Scientist: The target is a DUF669 domain-containing protein: MSLADIFKELETTDFTTEKKDFSLKDGEYDGVIEKLEFKTNAKGTQWFSFTVNLIAENKKYFANLFMTEKTAKWNLTKFRDIIKSLTGEALTAEDFMNEVALAQRLNDNVVGKEITLVLETNKNGFQNFKFETDKMPF

The starting minibinder is: GLSGLSKELRKAIYAAYNEGVDSFNKALALAKSDDDSEDEKDFFTSQLQNAIQNAIYFLKEKKDEIDDKEAKETIQLMIDHLESLFDSL

Co-folded model of the target and the binder:
Amino acid sequence: MSLADIFKELETTDFTTEKKDFSLKDGEYDGVIEKLEFKTNAKGTQWFSFTVNLIAENKKYFANLFMTEKTAKWNLTKFRDIIKSLTGEALTAEDFMNEVALAQRLNDNVVGKEITLVLETNKNGFQNFKFETDKMPF
Amino acid sequence: GLSGLSKELRKAIYAAYNEGVDSFNKALALAKSDDDSEDEKDFFTSQLQNAIQNAIYFLKEKKDEIDDKEAKETIQLMIDHLESLFDSL
């Protein structure tokens, strides 16, 4: 099977209903954090990844925060805010000197936490995620 | 192909692959746009990268659940393609 064969099948397939079966619509989803990891791909791109189990949907959502030169300032801010919200910890610059060790340490504190996953699509059609924990009692 | 899988599973796999390719195409269009600042483009790129990676994870999960050898090989080609597209961003 070649990529050309795959493209031929794509050209004849109606994906409208199937997009709804794969992707998540905008909205709020009850989730439980399964793990937090710091990952690197073969090209050296690095990111923090939360795996969230969506309870009612019986699906996983991967909330990825890439640390590329272009995206790190927004994604680090978002990561810091998520960790503060989930654990109460205010991360510092020293915490980011070893991101693998940081994720391993933080994972123990975030696994099992209940969150609301909020998916919202902006005016350009790009879906963004956020975690809401304001209803967590403690 | 995927002819050995149920219709519903085939459609879901194609939808995930198409969403990954579509997200890459949106990232290319964004890179060429003069309408947004570089800061906005970088922020939107992170959202598109996230979408592509979720498609890759979905395909990997389905590949591991499937026993049909030909289907697994086809899904692996889809994964390889999406990873190549992602790495080109």

Colleague: All structures and mutation effects here are computed predictions, not measurements.

Scientist: Binder N54, in helix 2, rests against target F62 and hydrogen-bonds to its backbone. Is N54V a mutation I'd regret ordering?

Colleague: Probably; predicted binding gets worse, and the mutant has no reliable placement on the target. Valine's side chain cannot hydrogen-bond, so it likely leaves that backbone group without a partner.

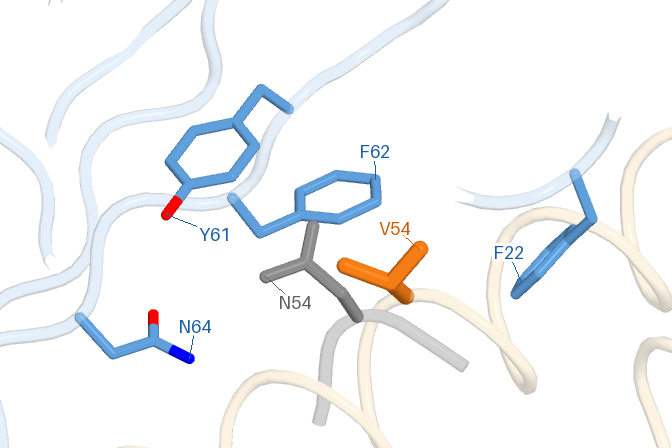
Binder mutation N54V, with the old side chain gray, the new one orange, and target F22, Y61, F62 and N64 blue. Throughout, dashed lines are the polar contacts of just the one model drawn; the text counts only contacts that most of the models share.

Scientist: Does N54A, at that same contact with target F62, make the starting design a weaker binder?

Colleague: Yes, it is predicted to be weaker, again with an uncertain binding mode. Since small alanine also loses, the missing hydrogen bond seems a better explanation than crowding. The start remains the running best.

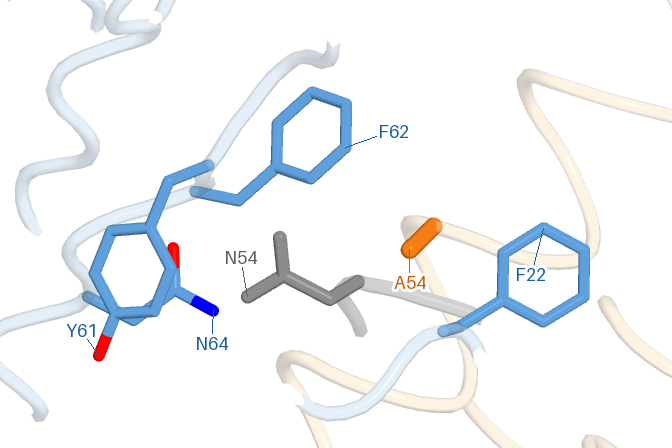
Binder mutation N54A beside target F22, Y61, F62 and N64.

Scientist: Binder S46, in helix 2, touches target T71. Is S46D going to bind worse?

Colleague: No, far better in the prediction, and it becomes the running best. Aspartate keeps the T71 contact and adds a hydrogen bond to target N75, though binder N50 loses touch with target F129. The carboxylate probably reaches a donor that serine is too short for.

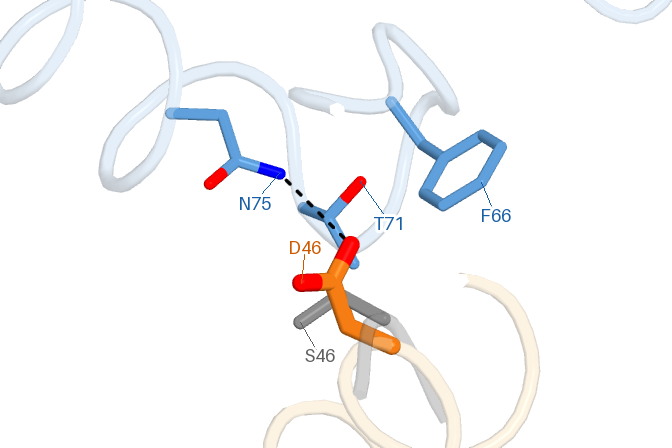
Binder mutation S46D with target F66, T71 and N75.

Scientist: In that design, binder F86 in helix 3 lies against target T45 and F66. Is it correct that F86L outperforms the running best?

Colleague: No, it is predicted to bind far worse, so F86 stays. No dependable bound arrangement emerges, but I suspect that leucine, though hydrophobic, cannot replace a broad ring against target F66.

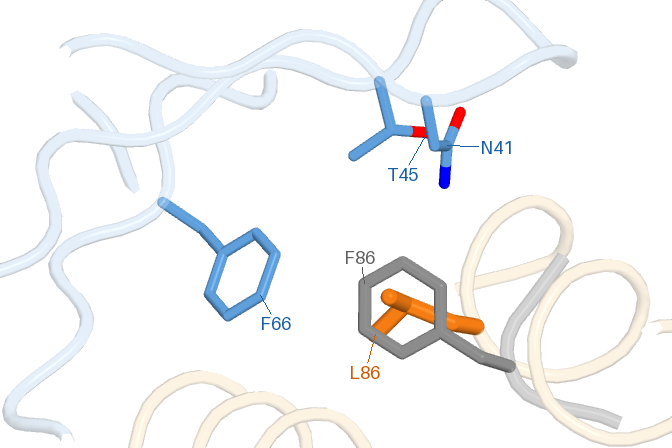
Binder mutation F86L near target N41, T45 and F66.

Scientist: Binder D36, in a loop, only grazes target N124. Is D36Y a stronger binder?

Colleague: Yes, it is modelled as stronger and carries forward. Tyrosine settles against target N124, plausibly because its ring spans a gap that aspartate leaves open. Elsewhere, binder E19 gains a hydrogen bond to target S23, while binder K26 and Q47 leave target F126, and Q47 loses its bond to target N122.

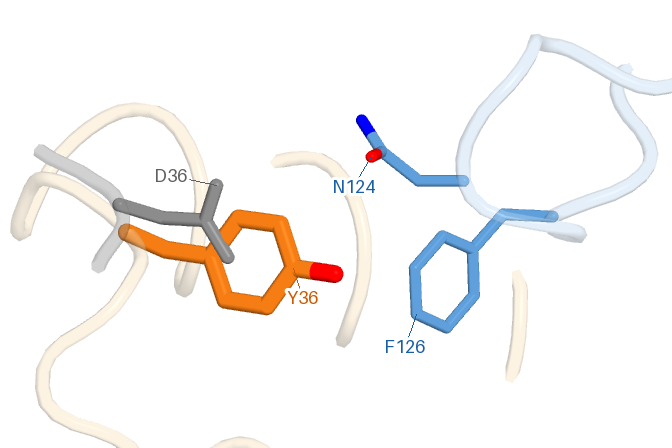
Binder mutation D36Y with target N124 and F126.

Scientist: Binder Q53, in helix 2, contacts target W47 and F66. Sort Q53L into one of three bins: stronger, weaker or no change.

Colleague: Stronger, as computed, making it the running best. Leucine keeps both contacts and adds target N64, while binder D46 picks up target F66 and a hydrogen bond to target T71. A nonpolar side chain likely suits those two aromatic rings better than an amide does.

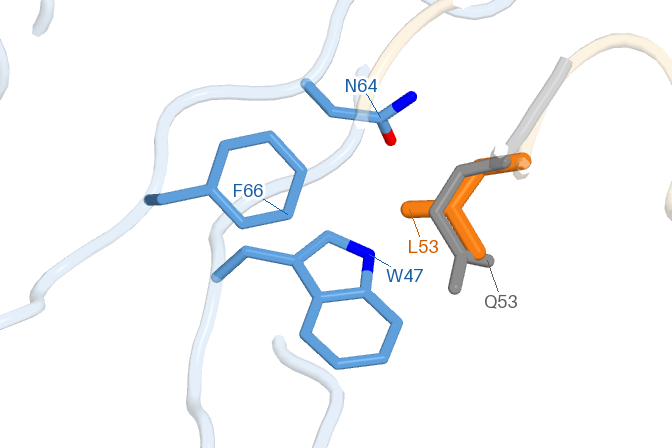
Binder mutation Q53L beside target W47, N64 and F66.

Scientist: Binder E19, in helix 1, touches target F22 and has that bond to target S23. Would I regret ordering E19A?

Colleague: Not really; predicted binding is about the same, and the running best keeps E19. Alanine still touches F22 but loses the hydrogen bond, which may be worth little more than the bonds to water it replaces.

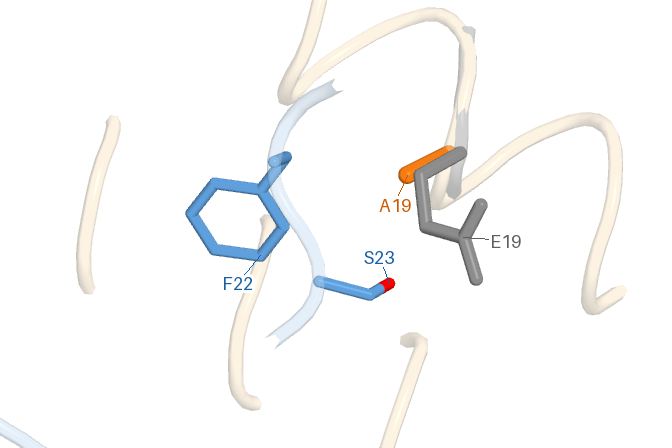
Binder mutation E19A with target F22 and S23.

Scientist: Binder A55, in helix 2, also meets target F22. Could you tell me whether A55I weakens binding?

Colleague: Yes, weaker binding is expected, so alanine stays. Isoleucine still meets F22, but binder D46 loses its contact with target F66 and its bond to target T71, and binder E19 trades target S23 for a salt bridge with target K19. The extra bulk may nudge the binder out of position.

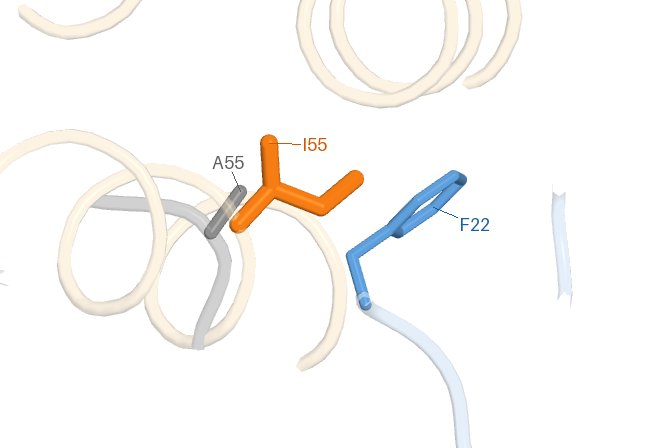
Binder mutation A55I next to target F22.

Scientist: Binder Q49, in helix 2, leans on target F66. Is Q49M going to bind worse?

Colleague: No, it is predicted to bind better and joins the running best. Methionine touches the same ring, and a salt bridge between binder D42 and target K70 disappears. No new contact explains the gain, though a flexible nonpolar chain may match F66 better than glutamine.

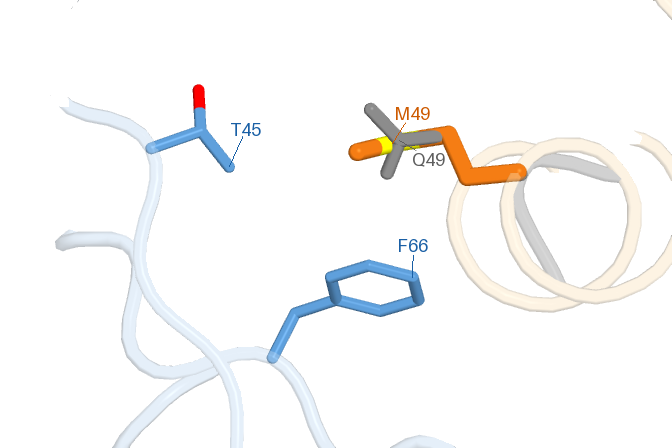
Binder mutation Q49M with target T45 and F66.

Scientist: Binder F44, in helix 2, sits against target N122, N124 and F126. Is it fair to say F44D outperforms the running best?

Colleague: No, predicted binding is on par, so F44 remains. Aspartate hydrogen-bonds to both asparagines and still touches F126, while binder E40 gains a salt bridge with target K123. Polar bonds apparently make up for the lost ring.

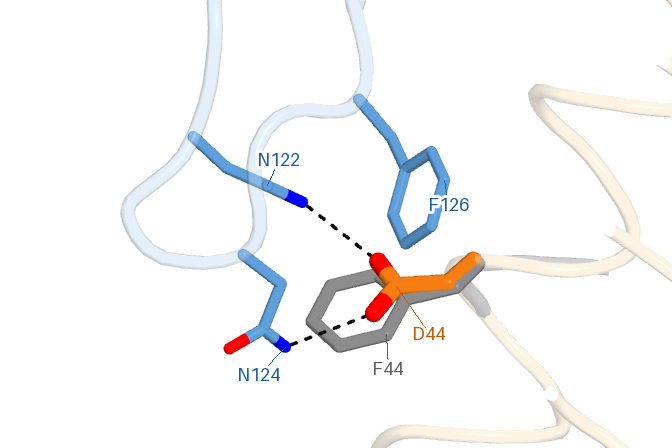
Binder mutation F44D among target N122, N124 and F126.

Scientist: In helix 1, binder Y14 hydrogen-bonds to target E9 and touches target L10 and F15. In helix 2, binder D42 meets target K70, and binder Q47 meets target F126, Q127 and N128. Is Y14A+D42A+Q47I a stronger binder?

Colleague: Yes, stronger by prediction, and all three carry forward. Binder A14 keeps only target F15, while A42 and I47 keep their predecessors' partners. Binder K11, D39 and N50 gain contacts with target E18, W74 and N64, respectively. Isoleucine may suit the F126 ring, but no single mutation can take the credit.

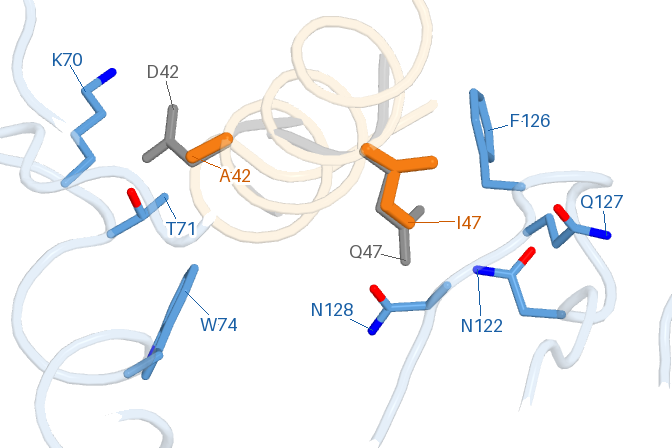
Binder mutations Q47I and D42A with target K70, T71, W74, N122, F126, Q127 and N128.

Scientist: Binder T74, in helix 3, has no consistent target contact in this design. Where does T74V fall: stronger, weaker or no change?

Colleague: No real change in computed binding, so it isn't kept. Valine reaches target E9, but a small nonpolar group against a charged residue probably offers little.

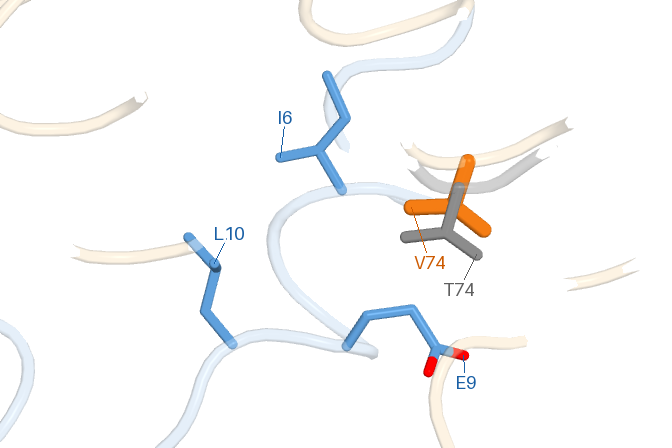
Binder mutation T74V near target I6, E9 and L10.

Scientist: Binder L28, in helix 1, makes no lasting target contact, and binder M78, in helix 3, just brushes target I6. Binder N54 touches target Y61 and F62 and still has its backbone bond. Would I regret ordering L28I+N54A+M78L?

Colleague: Probably; predicted binding gets far worse, and none is kept. Binder I28 still lacks a partner, L78 rests on target I6, and A54 merely skims target F22. Binder N50 also loses its hydrogen bond to target Y61. N54A is the likeliest cause, having hurt on its own, though the others may contribute.

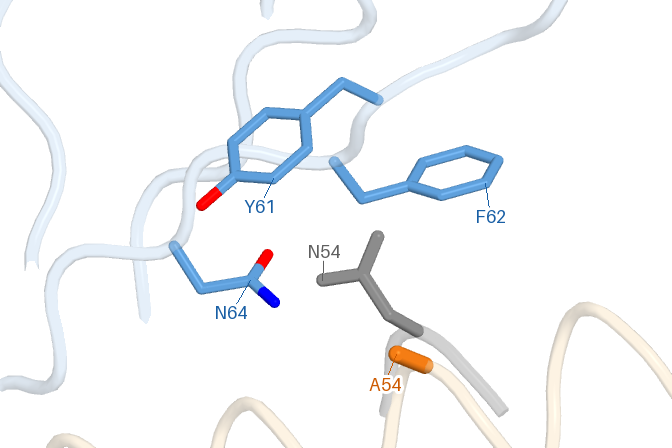
Binder mutation N54A with target Y61, F62 and N64.

Scientist: Binder L2, in a loop, hardly reaches target L10. I wonder whether L2V makes a weaker binder.

Colleague: Not weaker, just equivalent in the prediction, so L2 stays. Valine contacts L10, and its backbone hydrogen-bonds to target E9. Binder E61 and L77 lose contacts with target K60 and M1, respectively, perhaps offsetting those gains.

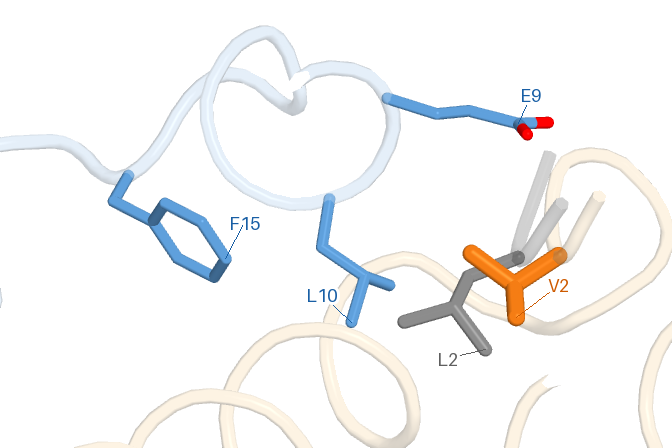
Binder mutation L2V beside target E9, L10 and F15.

Scientist: Binder I47 lies along target F126, Q127 and N128. Will I47M bind worse?

Colleague: No, it is expected to bind about equally, and I47 stays. Methionine keeps those partners, although binder D39 loses target W74. This site seems to accept either nonpolar shape.

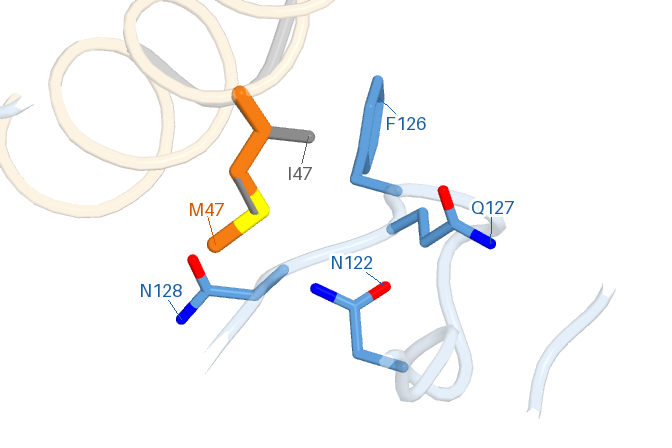
Binder mutation I47M with target N122, F126, Q127 and N128.

Scientist: Binder A14 touches target F15, binder F43 in helix 2 touches target W74, and binder N54 holds target Y61 and F62. Is it correct that A14Y+F43M+N54I outperforms the running best?

Colleague: No, it is predicted to underperform and is set aside. Binder Y14 regains target E9 and L10, and M43 keeps target W74. Binder I54 touches target F22, Y61 and F62, but the backbone bond is gone, as is the bond from binder N50 to target Y61. That fits a need for asparagine at 54, although this mutant doesn't isolate it.

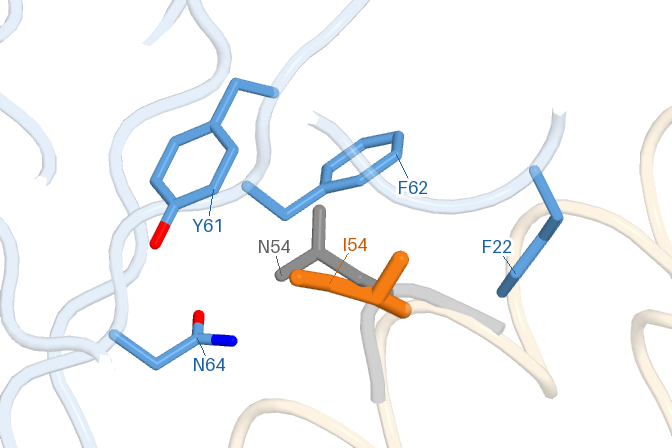
Binder mutation N54I among target F22, Y61, F62 and N64.

Scientist: Which design ranks best overall?

Colleague: The one carrying Y14A+D36Y+D42A+S46D+Q47I+Q49M+Q53L, predicted to bind far better than the start, with a confidently modelled interface: GLSGLSKELRKAIAAAYNEGVDSFNKALALAKSDDYSEDEKAFFTDILMNAILNAIYFLKEKKDEIDDKEAKETIQLMIDHLESLFDSL

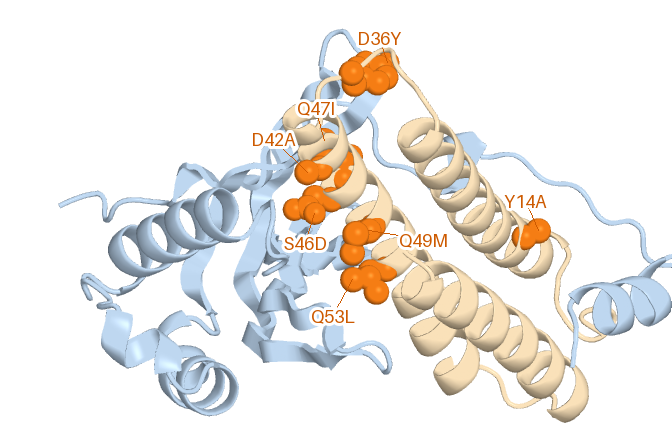
The whole final complex, with the target pale blue, the binder pale orange, and side chains that differ from the start as orange spheres.

Scientist: So what does this target want from a binder?

Colleague: The predictions favor an interface carried by binder helix 2, combining well-placed hydrogen bonds with nonpolar packing. Binder D46 bonds to target T71 and N75, binder N54 to the backbone of target F62, and binder N50, never varied here, to target Y61 and N64. Around target W47 and F66, they favor hydrophobic binder residues: M49, L53 and aromatic F86. They also favor tyrosine at binder position 36, against target N124.

There is more freedom near target F126, where binder position 47 takes isoleucine or methionine and 44 takes phenylalanine or aspartate. The mutations at binder positions 2, 19 and 74 matter little, so an added contact is no guarantee of a gain. The predictions argue against replacing binder N54 with a nonpolar residue, trading the ring at 86 for leucine, or putting something as bulky as isoleucine at 55.